Student: The target is a Rhodobacterales phosphatidic acid phosphatase type 2/haloperoxidase domain-containing protein: MAGRAGRAGRAGRAGRAGRAGRAGRAGRAYSEGEDAALDSALLTHREGISPFWDGSHDLTPTSRADFERLRALAPIPREVVIDHRLFYKFVTSDAGGGTIGQVHCDLVSGPDPLVKLTEPADTFFRDQLLHVQSYADLREDRFDEIIVQTEDILSFFAAILKIDLTYSEWIAELLEAVVRLCGYTEFPLKFIFDVPRPSQLSARVVPMIETPGHGAWPSGHGTESFAVAAVLCGLLHRWEAGDGTFRLLDVAVGGNHGATMLLRTAMRIADNRVVAGVHYPYDGVAGAALGLAIGEAIVNYASAQAATLAYELLAPPAQNYELSEVVLKNQLQTTSRNFVRGPRDPLIIGLWDHAKDEMPSEK

The starting minibinder is: MDELFEELKEMLGTDSEFTFEYFKEYADEIYPGGFAALEELDLSDPYDRDRLRYVVRRFLKWLRRNHPEAYEEYLND

Computed backbone of the complex, before any changes:
Amino acid sequence: MAGRAGRAGRAGRAGRAGRAGRAGRAGRAYSEGEDAALDSALLTHREGISPFWDGSHDLTPTSRADFERLRALAPIPREVVIDHRLFYKFVTSDAGGGTIGQVHCDLVSGPDPLVKLTEPADTFFRDQLLHVQSYADLREDRFDEIIVQTEDILSFFAAILKIDLTYSEWIAELLEAVVRLCGYTEFPLKFIFDVPRPSQLSARVVPMIETPGHGAWPSGHGTESFAVAAVLCGLLHRWEAGDGTFRLLDVAVGGNHGATMLLRTAMRIADNRVVAGVHYPYDGVAGAALGLAIGEAIVNYASAQAATLAYELLAPPAQNYELSEVVLKNQLQTTSRNFVRGPRDPLIIGLWDHAKDEMPSEK
Amino acid sequence: MDELFEELKEMLGTDSEFTFEYFKEYADEIYPGGFAALEELDLSDPYDRDRLRYVVRRFLKWLRRNHPEAYEEYLND
């Protein structure tokens, strides 16, 4: 599954975004009756948030003691409690007859979306097949990466930062929660757009790996990898109140070596899906829009910034773009969105603060 | 030969030559090798049938967006 270390790191076979197989495993574990903490979490989901219900307290961790109760859960029940609180903040919708997808976020104020994606014309995807054919020349060089990344992207990021996810439990927990949130938004968008995979448009494309059973656009690996890169960059720099609105691309442009390496790792993971024959390069550009928006919103929210950036991907010009830093800067339009005033969600802050405490003391 | 047209008739739910002319136009523009390449599909192969289904779904989305009057006529057919 995505994330090297634990069972919580598992994703579906189409990478982390395909973690429907993980939910299926959770269902299988429930039917087997072997995980009492998971069983408890599932019951409370049906009856509200009652695994920690004591009759007198709110259901969100609001103190150190409440966060310690969260930490005491087994991994899968803990994931379900986290996801229950996190996912409802994000709403995906079709805003244009299957050609405009939006994600709204309750963390930001006002009616405007955090993410807006406009689907390219089918002629653009046809032209993207030229890149899929060209990228296939890299298969020998990329084979091991491609195979491992079908189930584990987090190890590639951890290696860049020299972090051991087996000892960095809260970094792993935060990153895996972000990856699951990405899946929660990316799958409805894939359903709205219904973009064919390269092999579904052309019999001449023979993928190296099994073609995932869901739409191509946006890229799930792309979304998840860019969100992870953003969160890790925020952790690396110990982003805090007064630092201003965090944006991964701005930190990387500033010449920061760690930010540049994280950004390039995300792009390479997205591009490896094109090498494998299961994505168009532009699927990674759409993935960046969604993933950066989500990951940066978490950093900005948890680090007490006043605002985050909403991302819009406009319909591309006629140019047959690939994924690159230049294309990301030019095709991703950003607008500032203020966070809702008032106390911030202590779950998100708690996950962030614990992960930040685990980061090595130097940048 | 007639296999593709019989399959399209079933997938689209119409035998309208007007709709088929739009479908051929779409396929010639979008599918690599055009409509002729679709005629070469082996419709007994599940992968080739899936490719055709996808082309039909994308065609209907394209028709609705780019030729809304033709799409309405298709729906009423």

Tutor: All structures and outcomes here are computed predictions, untested by experiment.

Student: Does the P32Y/K61A variant enhance binding?

Tutor: No, it reduces predicted binding. In a binder loop, Tyr32 adds packing against target Leu129, Ser202 and Arg204. In helix 4, however, Ala61 loses lysine's salt bridge to target Glu119 and hydrogen bonds to the Gly98 and Phe193 backbones, probably outweighing that gain.

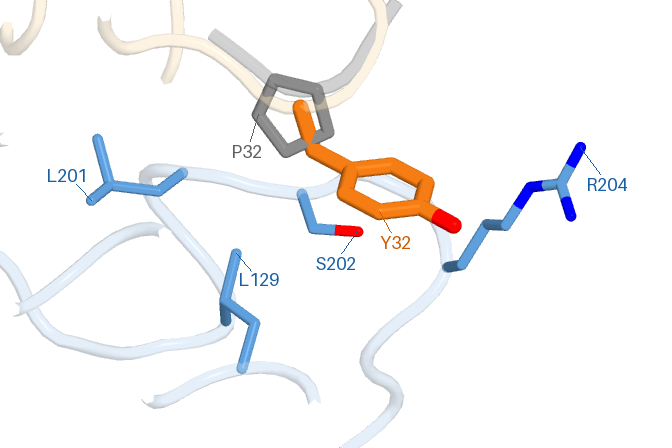
P32Y, old side chain gray and new orange, with target Leu129, Leu201, Ser202 and Arg204 in blue. Only one of the repeated predictions is pictured each time, with dashes for its possible hydrogen bonds; the text goes by what most predictions agree on, which may be fewer bonds.

Student: Could Y54R weaken the interaction?

Tutor: Yes, it likely weakens it greatly. Binder Tyr54, in helix 4, hydrogen-bonds to target Asp194 and rests against Val195, Pro196 and Gln200. The variant cannot be placed reliably, suggesting that arginine's charge is no substitute for the ring.

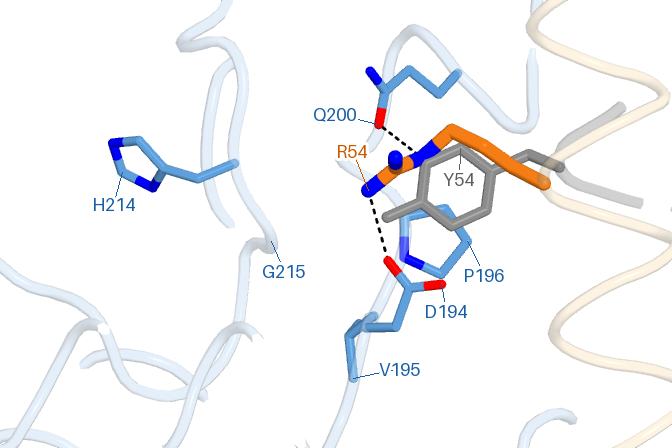
Y54R beside target Asp194, Val195, Pro196 and Gln200.

Student: Is R51K beneficial, detrimental or neutral?

Tutor: Strongly detrimental, as modelled. Binder Arg51, also in helix 4, hydrogen-bonds to the target's Ser199 backbone and touches Gln200 and Ala203. Lysine keeps the charge but yields no dependable complex, so the shape of the polar group may matter.

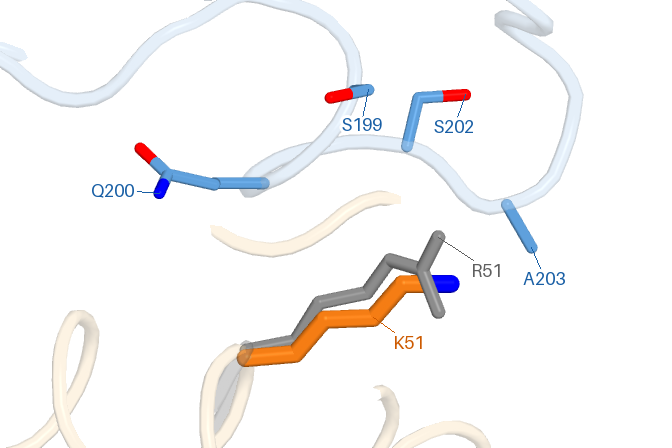
R51K with target Ser199, Gln200 and Ala203.

Student: How would R64K change engagement with the target?

Tutor: It should weaken engagement sharply. Binder Arg64 reaches from helix 4 to hydrogen-bond with the target's Gly97 backbone. That contact alone hardly explains why lysine leaves the whole arrangement uncertain.

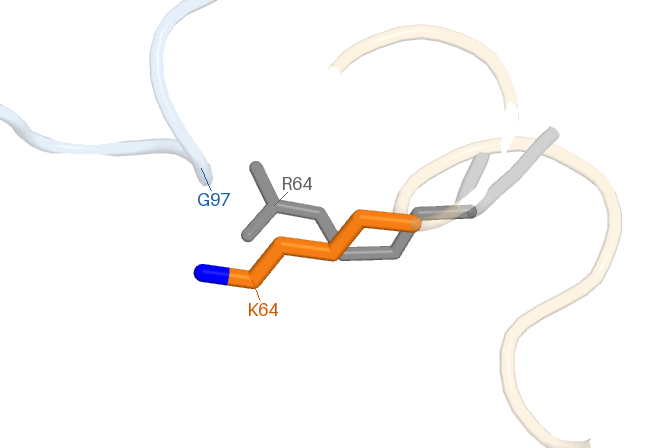
R64K near target Gly97.

Student: What does R58K/K61H do to binding?

Tutor: It greatly weakens predicted binding. Binder Arg58, in helix 4, forms salt bridges with target Glu119 and Asp122 and hydrogen bonds to the Phe193 and Asp194 backbones. No convincing complex emerges. Lysine may be unable to sustain arginine's branched network, but Lys61 is replaced too, so the blame cannot be separated.

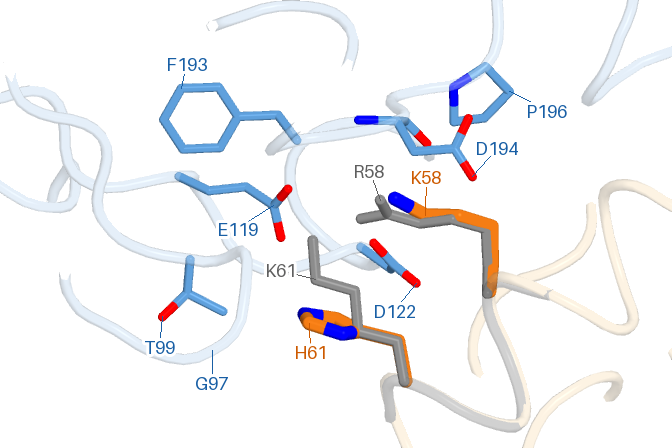
R58K/K61H laid onto the parent's pose, with target Glu119, Asp122, Phe193 and Asp194.

Student: Does the R64L variant enhance binding?

Tutor: No, it is expected to reduce it. Leucine's side chain cannot hydrogen-bond to target Gly97, and binder Tyr54 also loses its hold on target Asp194 and Val195. Arg64 may help seat the helix, though the contacts don't explain why leucine costs less than lysine.

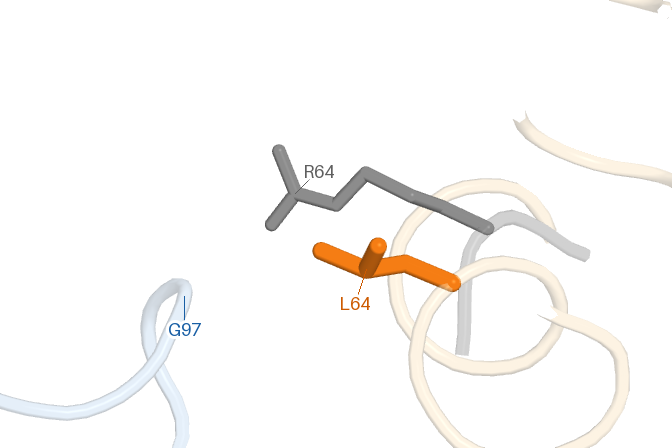
R64L near target Gly97.

Student: Could Y26F/Y54F/R64M weaken the interaction?

Tutor: Yes, the predicted loss is large, with no trustworthy placement. These replacements remove the groups that hydrogen-bond binder Tyr26, in helix 2, to target Asp122, binder Tyr54 to target Asp194, and binder Arg64 to target Gly97. Any of those losses could contribute.

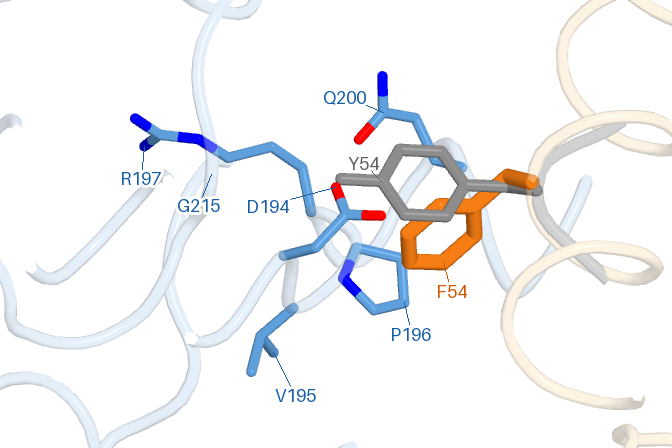
Y54F laid onto the parent's pose, with target Asp194, Val195, Pro196 and Gln200.

Student: Choose one label for R58F: beneficial, detrimental or neutral.

Tutor: Detrimental, in the prediction. Binder Phe58 lies against target Asp194 and Pro196 but offers none of arginine's salt bridges or hydrogen bonds. The binder shifts, and its Tyr26 releases target Asp122. New contacts from binder Trp62 and Arg65 apparently fail to compensate.

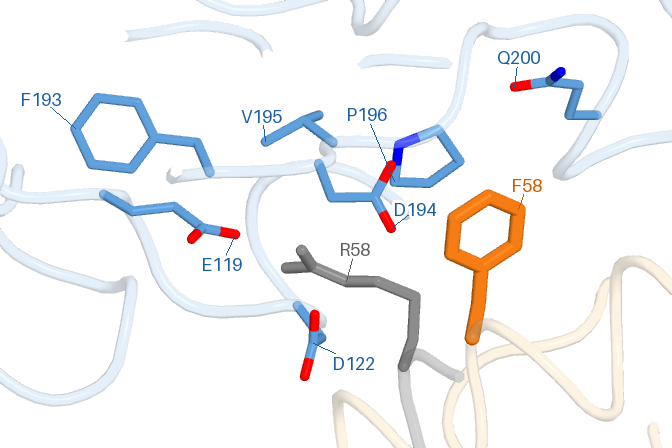
R58F among target Glu119, Asp122, Asp194 and Pro196.

Student: How would Y26K/R51N/R58L change engagement?

Tutor: It should weaken engagement. Binder Lys26 pairs with target Asp122, and binder Asn51 hydrogen-bonds to the target backbone at Ser199, Ser202 and Ala203. But Leu58 retains only packing against target Pro196, and the binder moves, separating its Lys61 from target Gly98. Losing Arg58's network is a plausible cause, though not isolated here.

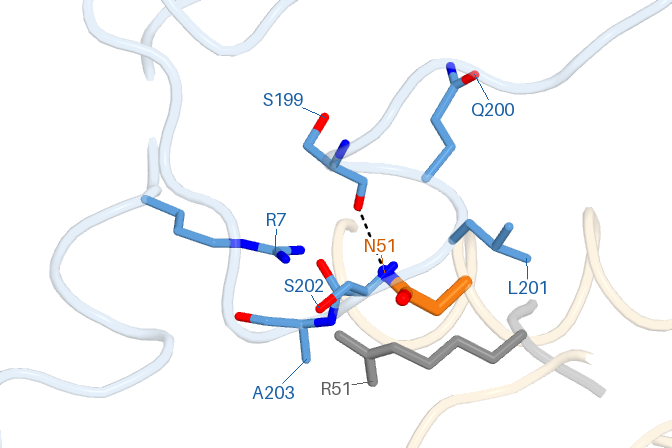
R51N with target Ser199, Ser202 and Ala203.

Student: What does F5K/I30V do to binding?

Tutor: It strengthens predicted binding, and this variant becomes the parent sequence. Binder position 5, in helix 1, has no lasting target contact before or after. In helix 2, the smaller Val30 stays against target Asp122 but leaves Thr123, while binder Tyr54 gains a hydrogen bond to the target's Val195 backbone. The fit may improve, but neither replacement can be credited alone.

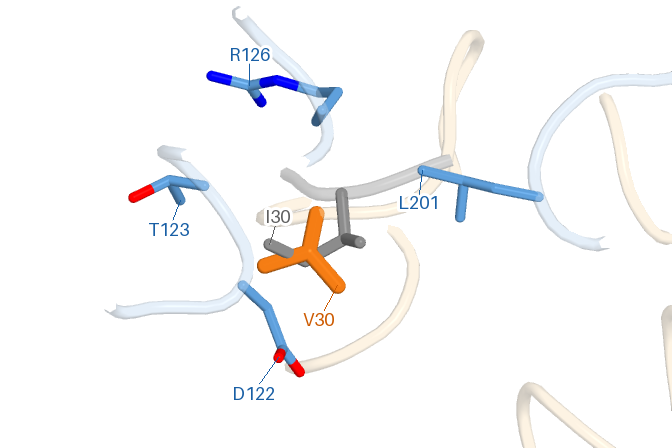
I30V with target Asp122, Thr123, Arg126 and Leu201.

Student: Does adding V30Y/P32G/Y54R to that parent enhance binding?

Tutor: No, modelled binding falls steeply, leaving no reliable complex. Y54R, already damaging alone, is the leading suspect. Binder Tyr30 might also crowd target Asp122, and glycine removes the binder's Pro32 ring, which rests against target Arg126 and Leu201.

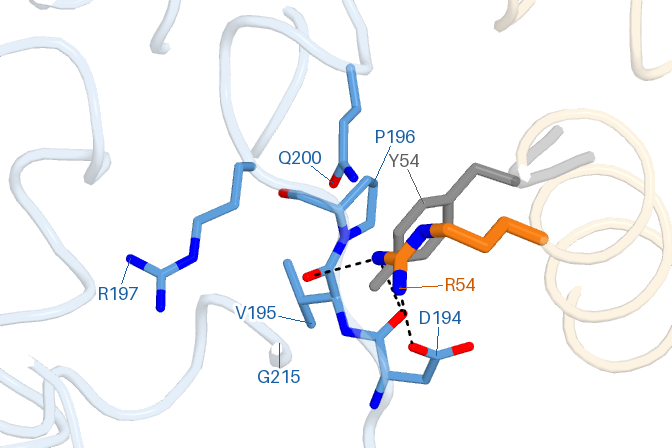
Y54R with target Asp194, Val195, Pro196 and Gln200.

Student: Could Y31I weaken the interaction?

Tutor: Unlikely; it is predicted to strengthen it, so it joins the parent sequence. In the binder loop, Tyr31 leans on target Leu201, whereas Ile31 only grazes it. Neighbouring binder Pro32 trades target Arg126 and Leu201 for Leu129. The loop may settle better, but the contacts give no clear explanation.

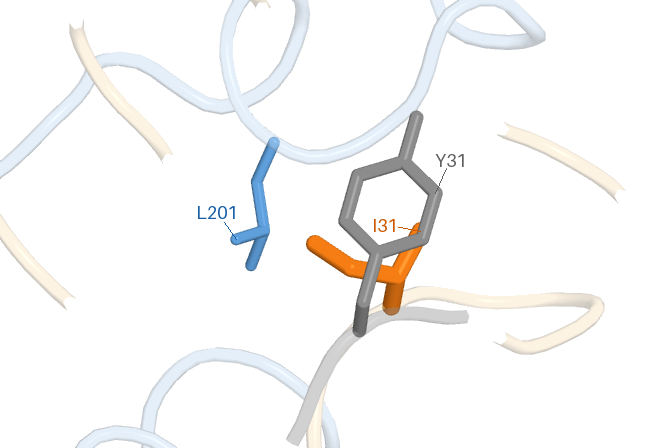
Y31I beside target Leu201.

Student: Which label fits Y54K/R57G/R58K: beneficial, detrimental or neutral?

Tutor: Severely detrimental, by prediction, with no credible bound arrangement. Helix 4 gives up its Tyr54 ring, its Arg58 guanidinium group and its Arg57 salt bridge to target Asp194. All three residues contact that aspartate in the parent sequence, and lysines apparently cannot rebuild the cluster.

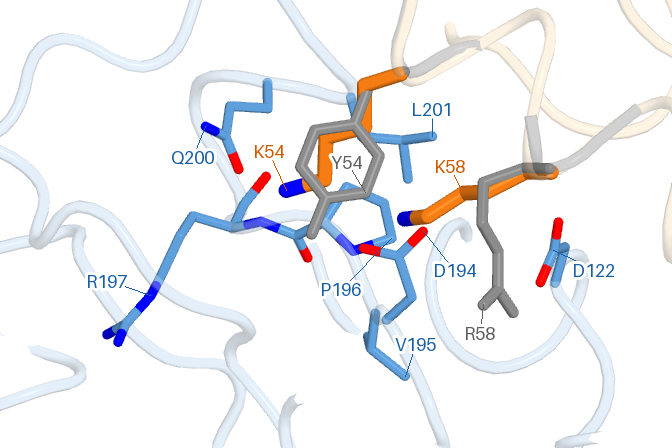
R58K and Y54K laid onto the parent's pose, with target Asp122, Asp194, Val195 and Pro196.

Student: How would D2S/P32D/D50E change engagement?

Tutor: It strengthens predicted engagement, and all three replacements enter the parent sequence. Binder Pro32 merely touches target Leu129 and Ser202. Negatively charged Asp32 forms salt bridges with target Arg126 and Arg204, a hydrogen bond to Ser202 and a backbone-to-backbone bond with Leu201. Binder Val30 and Ile31 also close against that leucine, while binder Glu29 loosens its contacts. Position 32 probably drives the gain, since binder positions 2 and 50 make no stable target contact, but no variant isolates it.

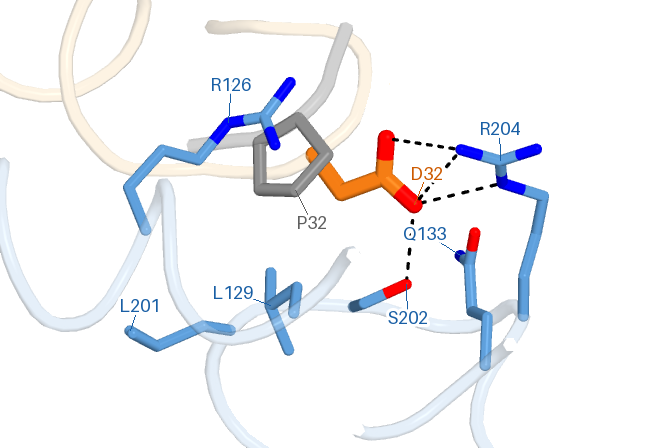
P32D among target Arg126, Leu201, Ser202 and Arg204.

Student: What does E29I do to binding?

Tutor: It weakens computed binding. Binder Glu29, in helix 2, only brushes target Thr123 and Arg126, whereas Ile29 packs against Thr123. Added packing doesn't explain the decline; perhaps negative charge near target Arg126 is worth more.

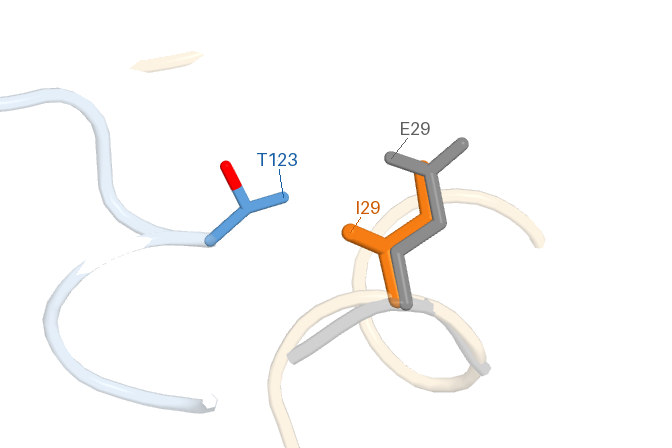
E29I beside target Thr123.

Student: Which design is best overall?

Tutor: The one carrying D2S/F5K/I30V/Y31I/P32D/D50E, predicted to be far better than the start, with a confidently modelled interface: MSELKEELKEMLGTDSEFTFEYFKEYADEVIDGGFAALEELDLSDPYDRERLRYVVRRFLKWLRRNHPEAYEEYLND

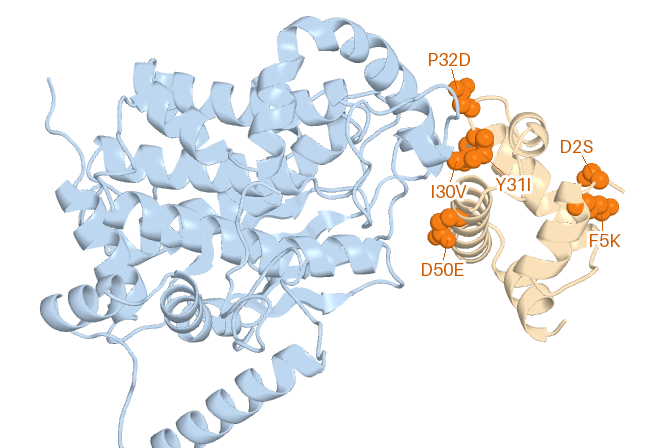
The final complex, target pale blue and binder pale orange, with side chains that differ from the start as orange spheres.

Student: What does this target want from a binder?

Tutor: The predictions favor keeping the binder's helix 4 face intact. Tyr54 supplies a ring and hydroxyl for the target loop around Asp194. Binder Arg57, Arg58, Lys61 and Arg65 meet the acidic patch of target Glu119, Asp122 and Asp194, while binder Arg51 and Arg64 hydrogen-bond to the target backbone. From helix 2, Tyr26 bonds to target Asp122.

The room for improvement appears to lie at binder positions 30 to 32: aliphatic valine and isoleucine against target Leu201, then aspartate between target Arg126 and Arg204. The predictions argue against arginine at binder position 54, lysine at 51 or 64, and hydrophobic replacements for the charged residues at 29, 58 or 64.